Scientist: The target is the Nudix hydrolase domain of the human NAD-capped RNA hydrolase NUDT12.

Target sequence: PRVDPVVIMQVIHPDGTKCLLGRQKRFPPGMFTCLAGFIEPGETIEDAVRREVEEESGVKVGHVQYVACQPWPMPSSLMIGCLALAVSTEIKVDKNEIEDARWFTREQVLDVLTKGKQQAFFVPPSRAIAHQLIK

Starting minibinder sequence: DLFIRKLERAYYYTARIYMRVKEYYEKDAKGNKRIEKILENLEMILEMLKYLIMSAKLLSHWIRNSA

Predicted structure:
């Protein structure tokens, strides 16, 4: 079976204090994640990161650094996690690709990771599975 | 990180349920629209968990290196 390569990237504001997160329409309201997208034929990892960020958010990316990869069996894909340093700051969301994109401060991100907003991300999968099976 | 581990457990638990439902669908329930909808929802949940887990890993890396 094929494994589709996907880049997922943390985009860092030029001032180093913020990161760009986006919201996909199909995800629960208020849920923001790193931007991601498939690598197209002929692209390097860096090319795919720069293209995806600009297509979805309008933000231009300079330096790209590999951080980690994560294979997933269902559906079969390889996520390649990257750090991306933005060289522009103006956001122009492509609504055909994503619903929203915003700069989040270090404090906002830390709040999500440490202060209980993690529970909002964690609850829906288990409850949603149970609901689907019963219905 | 404890948060990421909880998400990973949710992913793998969900993936196991998905595989069981898919096997049932292919063997006993092919064409059943309710089962097809369940599979679609499970696929969306799995995609969401992939994004959350990797986002959390990248964001944690950034916070650790920027503190």
């Amino acid at each position: 079976p094929r494994v589709d390569p996907v880049v997922i990237m943390q985009v860092i504001h030029p001032d180093g204090t913020k990161c760009l997160l986006g919201r996909q329409k199909r995800f629960p309201p208020g849920m923001f994640t790193c931007l991601a997208g498939f690598i197209e034929p002929g692209e390097t990892i860096e090319d795919a990161v720069r293209r995806e960020v600009e297509e979805e958010s309008g933000v231009k990316v300079g330096h790209v650094q590999y951080v980690a990869c994560q294979p997933w069996p269902m559906p079969s894909s390889l996520m390649i996690g990257c750090l991306a340093l933005a060289v522009s700051t103006e956001i122009k969301v492509d609504k055909n690709e994503i619903e929203d994109a915003r700069w989040f401060t270090r404090e906002q991100v830390l709040d999500v990771l440490t202060k209980g907003k993690q529970q909002a991300f964690f609850v829906p999968p288990s409850r949603a599975i149970a609901h689907q099976l019963i219905k | 990180d404890l948060f990421i581990r909880k998400l990973e457990r949710a992913y793998y638990y969900t993936a196991r349920i998905y595989m069981r439902v898919k096997e049932y669908y292919e063997k006993d329930a092919k064409g059943n629209k309710r089962i097809e909808k369940i599979l679609e929802n499970l696929e969306m949940i799995l995609e969401m968990l992939k994004y959350l887990i990797m986002s959390a890993k990248l964001l944690s890396h950034w916070i650790r290196n920027s503190a």

Colleague: All structures and binding outcomes here are computed predictions, not measurements.

Scientist: What does A67D do at the binder's tail?

Colleague: A67 only grazes the target's R106. The design comes out level with the start in the prediction. The aspartate finds no lasting partner, which probably explains the indifference. The starting sequence remains the parent, the design we build on.

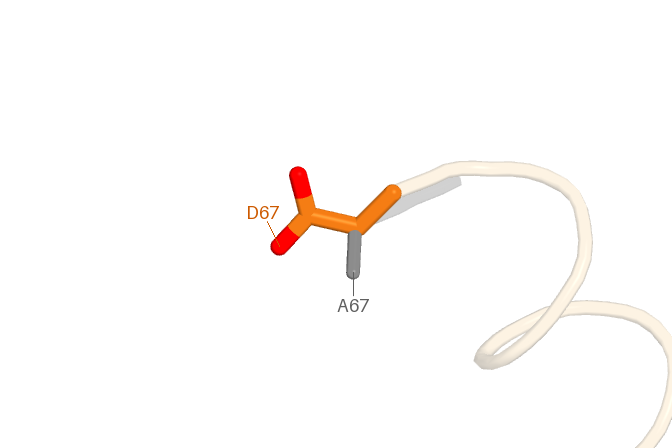
A67D, with the old side chain gray and the new one orange; target residues, otherwise blue, are too distant to appear. These views use one predicted model apiece and draw its polar contacts as dashes; the text goes by what most predictions agree on, which may be fewer bonds.

Scientist: How about H61R+I63V, in the second helix?

Colleague: H61 rests against target V67, and I63 against target R106 and V109. This pair comes out ahead in the prediction and becomes the parent. Arginine keeps the V67 contact, valine meets target V109 and L110, and binder S66 now reaches R106. The helix end may settle better, though neither mutation can be credited alone.

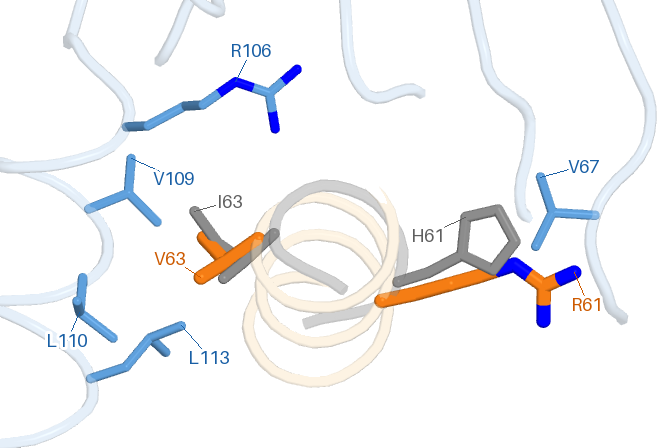
H61R+I63V beside target V67, R106, V109 and L110.

Scientist: And F3I, in the first helix?

Colleague: In this parent, F3 touches target G116, K117, Q118 and F122. The prediction is essentially unchanged, so the parent stays. Isoleucine retains F122 and adds target Q119, suggesting that a smaller hydrophobic side chain can serve here.

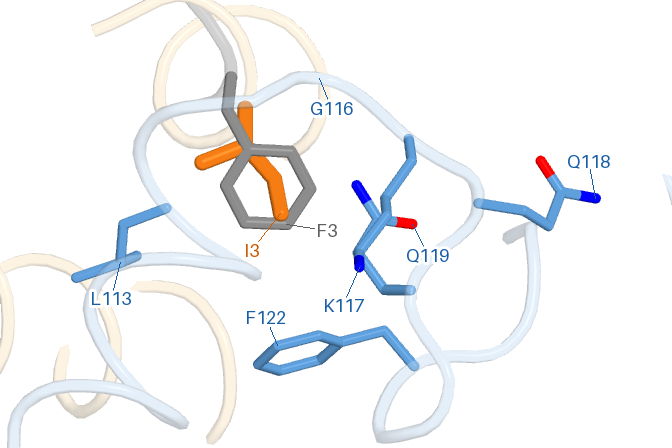
F3I near target K117, Q118, Q119 and F122.

Scientist: What happens with Y11V+M48W+S66D?

Colleague: Y11 lies against target W72 and P73 and hydrogen-bonds to the M74 backbone. M48 covers target F27, P28 and M31, while S66 hydrogen-bonds to target R106. The design falls behind in the prediction and is dropped. Valine keeps only W72, tryptophan holds methionine's partners and adds target Q132, and aspartate bonds to R106 through its backbone. Losing tyrosine's reach is a plausible cost, but it isn't isolated.

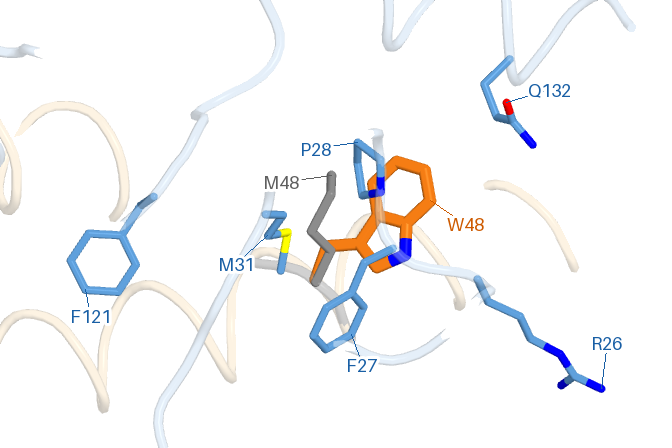
M48W with target F27, P28, M31 and Q132.

Scientist: Where does M54I+S66A land?

Colleague: M54 sits against the target's strand residues I8, Q70 and M79, and S66 has its bond to target R106. The pair comes out slightly behind and isn't kept. Isoleucine holds those strand contacts and adds target W72, but alanine hardly reaches R106. Either the missing hydroxyl or isoleucine's stiffer, branched shape could be responsible.

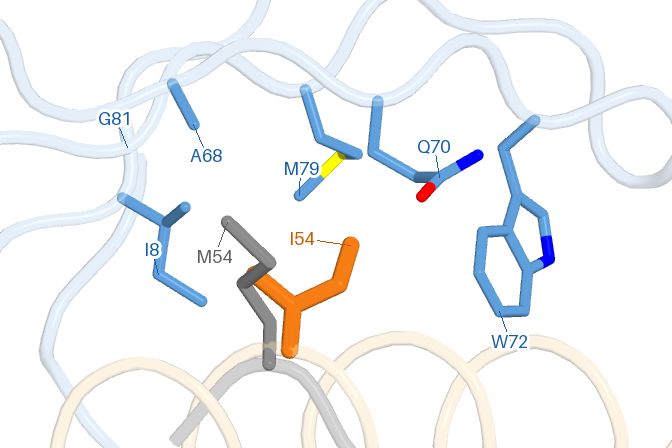
M54I among target I8, Q70, W72 and M79.

Scientist: What about E8Y+M48W+K57R?

Colleague: E8, in the first helix, has no regular partner. M48 touches target F27, P28 and M31, and K57 hydrogen-bonds to target Q70. The prediction puts this design slightly ahead, and all three mutations carry forward. Tyrosine bonds to Q70 and leans against target W72, tryptophan covers F27 and P28, and arginine preserves the Q70 bond. Drawing position 8 into the interface may help. M48W has now appeared in both a gain and a loss, so its own effect is unclear.

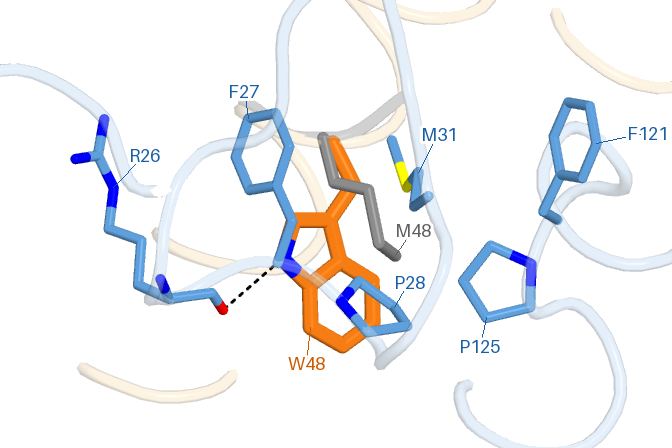
M48W alongside target R26, F27, P28 and M31.

Scientist: How does M54Y fare?

Colleague: Here M54 nestles against target I8 and M79. The design comes out far behind in the prediction, so methionine stays. Tyrosine adds target Q70 and G81 and a hydrogen bond to the A68 backbone, but binder Y8 loses its hold on Q70, and binder Y12 leaves target P73. The rigid ring probably takes up too much room, gaining its contacts at its neighbors' expense.

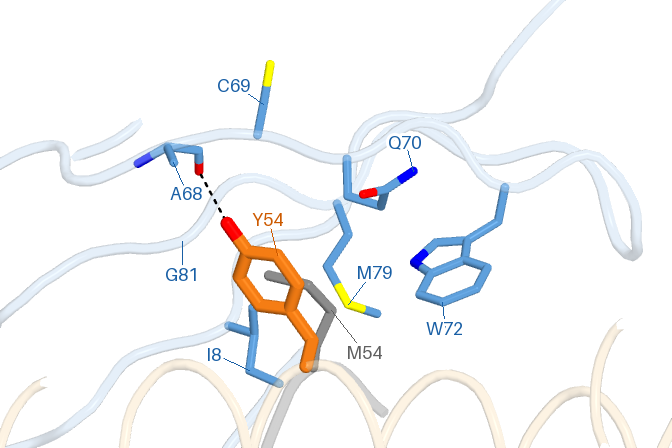
M54Y with target I8, A68, Q70, M79 and G81.

Scientist: And L59F+W62H, farther along that helix?

Colleague: L59 touches target Q10, L21, C34, V109 and L113. W62 spreads across target Q10, I12, T17, K18, C19, R106 and V109. This one ends up slightly behind, leaving the parent in place. The binder sits differently, with phenylalanine against target R106, V109 and L110, and histidine only hydrogen-bonding to R106. Both positions let go of the target's strands, which may account for the small setback.

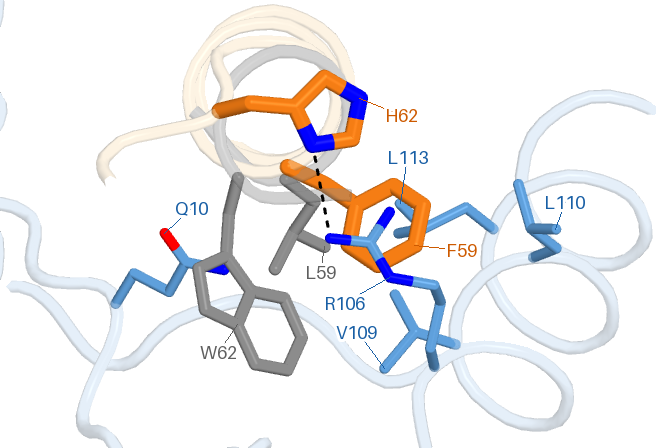
L59F+W62H near target Q10, R106, V109 and L110, with the old binder overlaid on the new pose.

Scientist: What does Y51K change?

Colleague: Y51, midway along the second helix, hydrogen-bonds to target Q24 and touches F27, T33 and A36. Lysine comes out slightly ahead in the prediction and joins the parent. It keeps the Q24 bond and the T33 contact, while binder W48 gains target R26 and binder F3 gains target F121. A slimmer, flexible donor may satisfy Q24 while letting its neighbors settle.

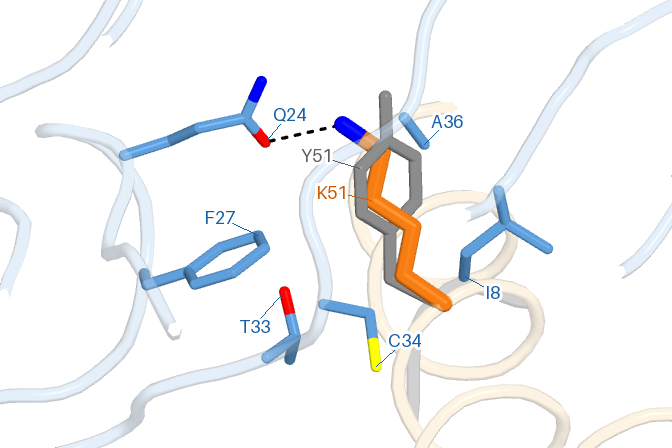
Y51K beside target Q24, F27, T33 and A36.

Scientist: What comes of K51V+S55V+A56Y?

Colleague: K51 has those links to target Q24 and T33. S55 touches target T33 and C34, hydrogen-bonding to the C34 backbone, and A56 has no consistent partner. The design comes out behind and is set aside. Both valines still touch the target and tyrosine reaches target L113, but both hydrogen bonds disappear. The added hydrophobic surface seems a poor substitute for them.

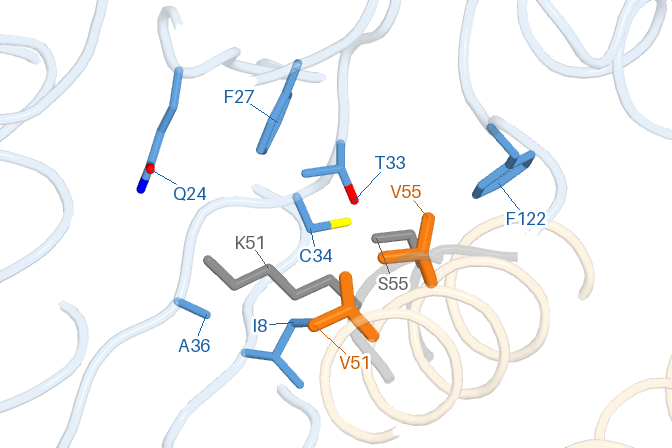
K51V+S55V with target Q24, T33, C34 and F122.

Scientist: What about W62S by itself?

Colleague: W62 fills the broad site around target Q10, I12, C19, R106 and V109. The prediction shows a tie, and the parent keeps tryptophan. Serine makes just a hydrogen bond to Q10, but the binder repositions, bringing its K6 to target F121 and its T14 to target R127. Those gains may compensate, so a residue with many contacts need not be indispensable.

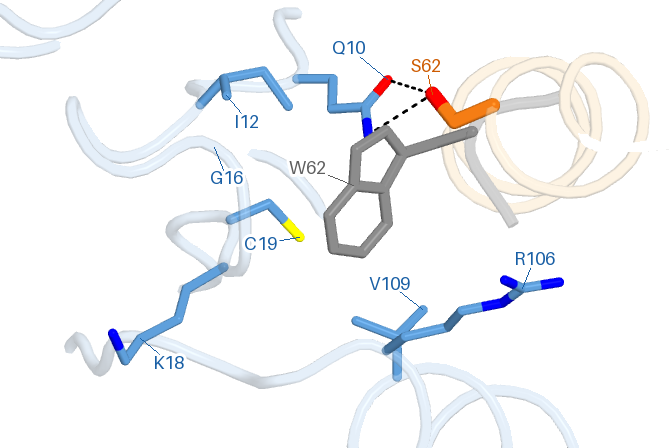
W62S amid target Q10, I12, C19, R106 and V109.

Scientist: And R57I?

Colleague: R57 hydrogen-bonds to target Q70. The design runs even with the parent and isn't adopted. Isoleucine makes no lasting contact, while binder I38 picks up target Q132 and I134. The arginine's bond appears either modest in value or offset elsewhere.

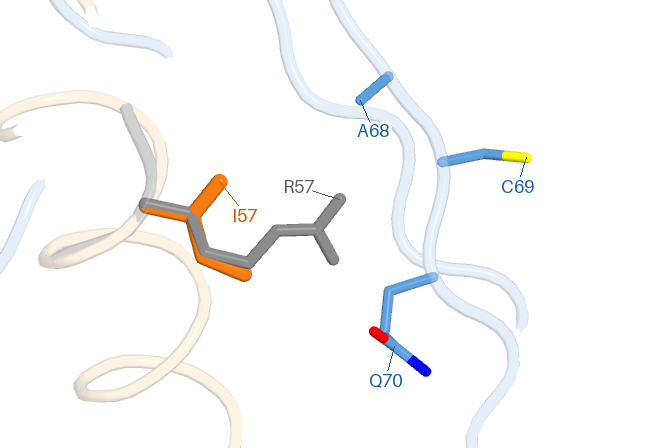
R57I near target A68, C69 and Q70.

Scientist: How does K51M+V63D compare?

Colleague: K51 bonds to target Q24, and V63 rests against target V109. The prediction places the pair behind, so neither is kept. Methionine touches target I8, T33, A36 and M79 but loses the bond, and aspartate trades V109 for target L110. Removing a donor could hurt, as could putting a charge against a hydrophobic patch.

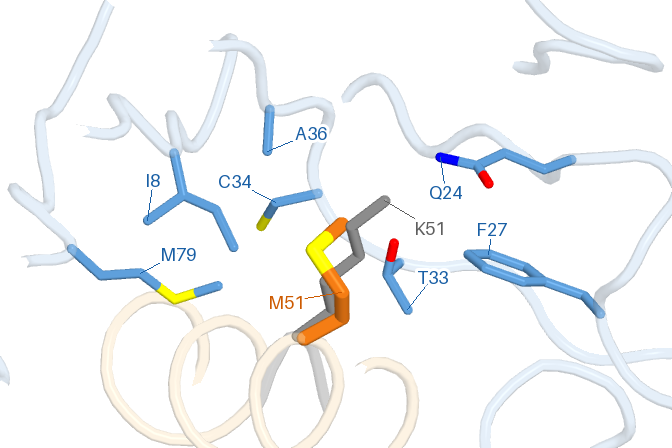
K51M with target I8, Q24, T33, A36 and M79.

Scientist: What does S55T do?

Colleague: S55 lies against target T33 and C34 and bonds to the C34 backbone. Threonine comes out slightly ahead in the prediction, giving a new parent. Its partners and hydrogen bond are the same, so the contacts don't explain the gain. Perhaps the extra methyl fills a little space while the hydroxyl keeps its role.

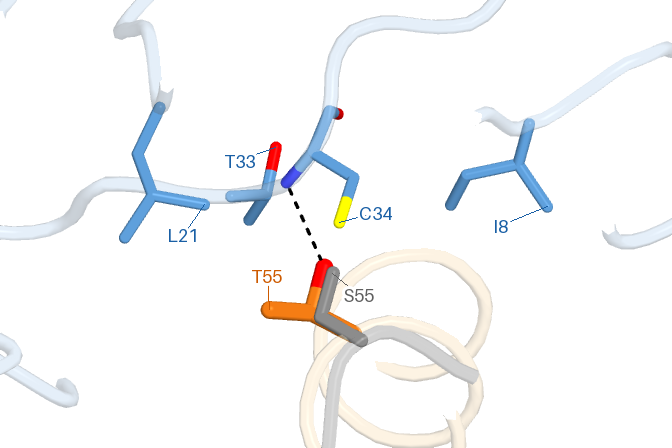
S55T beside target I8, L21, T33 and C34.

Scientist: And F3I+R5K+K51Y?

Colleague: F3 now touches target Q118, R5 has no stable partner, and K51 still bonds to target Q24. This design comes out behind, and the parent stands. Isoleucine meets target L113, and the lysine at position 5 stays unengaged. The restored tyrosine contacts target F27, T33, A36 and M79 without regaining its Q24 bond. Since F3I was neutral earlier, position 51 is a reasonable suspect, though not a proven one.

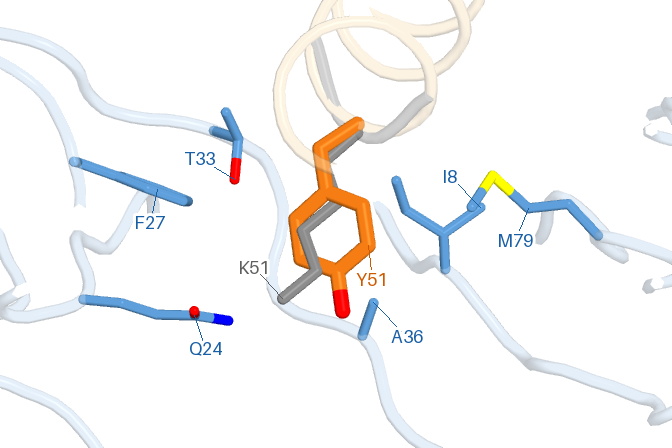
K51Y among target Q24, F27, T33, A36 and M79.

Scientist: Where does Y8S+L58F fall?

Colleague: Y8 engages target Q70 and W72, while L58 lies over target I8, Q10, V67 and G81. The predicted result is about level, so both original residues stay. Serine loses touch with the target, whereas phenylalanine adds target C34 and C82. Binder K51 also loses its Q24 bond. Gains and losses may cancel.

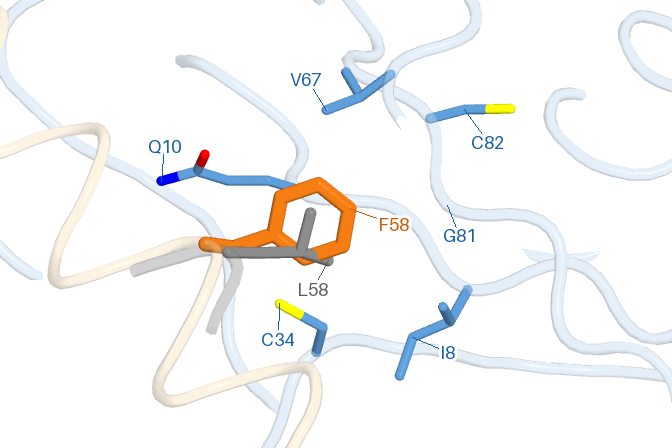
L58F with target I8, Q10, C34, V67, G81 and C82.

Scientist: What happens with K51T+T55V?

Colleague: K51 and T55 hydrogen-bond to target Q24 and the C34 backbone, respectively. In the prediction, the pair comes out far behind and is discarded. The new threonine only brushes target I8 and M79, and valine touches C34 without bonding. Binder Y8 also loses target Q70. Valine resembles threonine in shape but lacks its hydroxyl, so losing both polar anchors together is a likely cause.

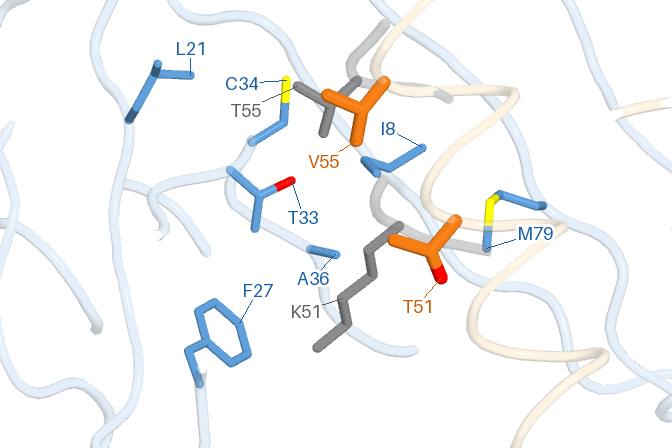
K51T+T55V near target I8, T33, C34 and M79.

Scientist: And F3N?

Colleague: F3 leans against target Q118. The design comes out even, leaving the parent unchanged. Asparagine meets target K117, which also forms a salt bridge with binder D1, while binder L52 loses target M31 and T33. As with isoleucine, the ring seems unnecessary here.

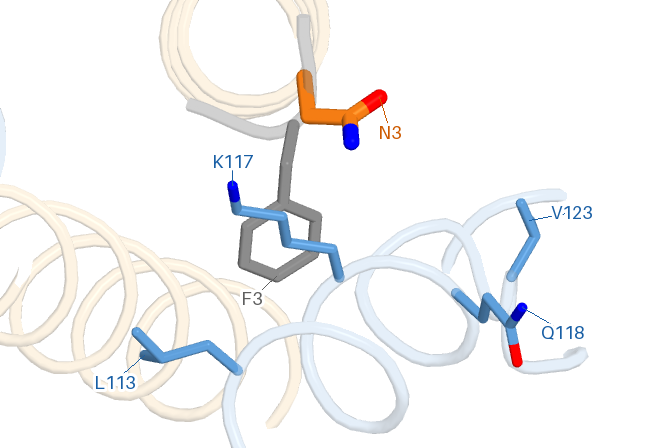
F3N beside target L113, K117, Q118 and V123.

Scientist: Which design is best overall?

Colleague: The one carrying E8Y+M48W+Y51K+S55T+K57R+H61R+I63V. It comes out far ahead of the start in the prediction, with moderate confidence in its modelled interface.

Final sequence: DLFIRKLYRAYYYTARIYMRVKEYYEKDAKGNKRIEKILENLEMILEWLKKLIMTARLLSRWVRNSA

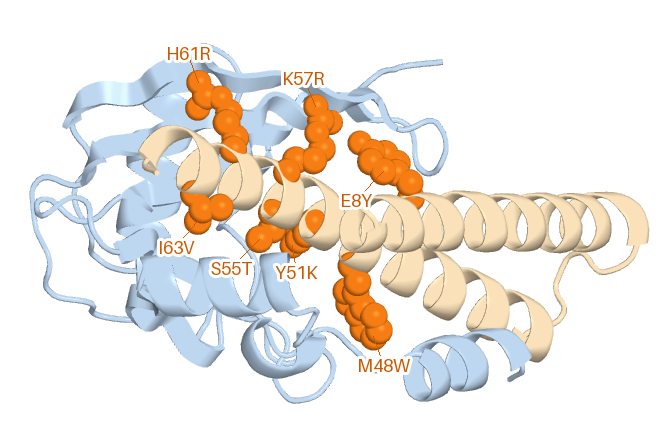
The final complex, with the target pale blue, the binder pale orange and the mutated side chains as orange spheres.

Scientist: So what does this target want from a binder?

Colleague: The predictions favor a second helix with polar anchors amid hydrophobic contacts. Binder position 51 does best with a long, flexible donor for target Q24, and 55 with a small hydroxyl side chain, preferably threonine, for the target's C34 backbone. Flexible methionine suits 54, against target I8 and M79. Leucines at 58 and 59 cover the target's strands, and valine at 63, which arrived with arginine at 61, meets target V109 and L110. On the first helix, tyrosines at 8 and 11 offer both rings and hydrogen bonds to the target's Q70 to M74 stretch.

Binder positions 3, 57 and 67 tolerate the substitutions tried, as does 62 with serine, although the binder then moves. The predictions disfavor tyrosine at 54 and combinations that strip the hydrogen bonds from both 51 and 55. More tentatively, they argue against shortening residue 11 or placing an acid at 63.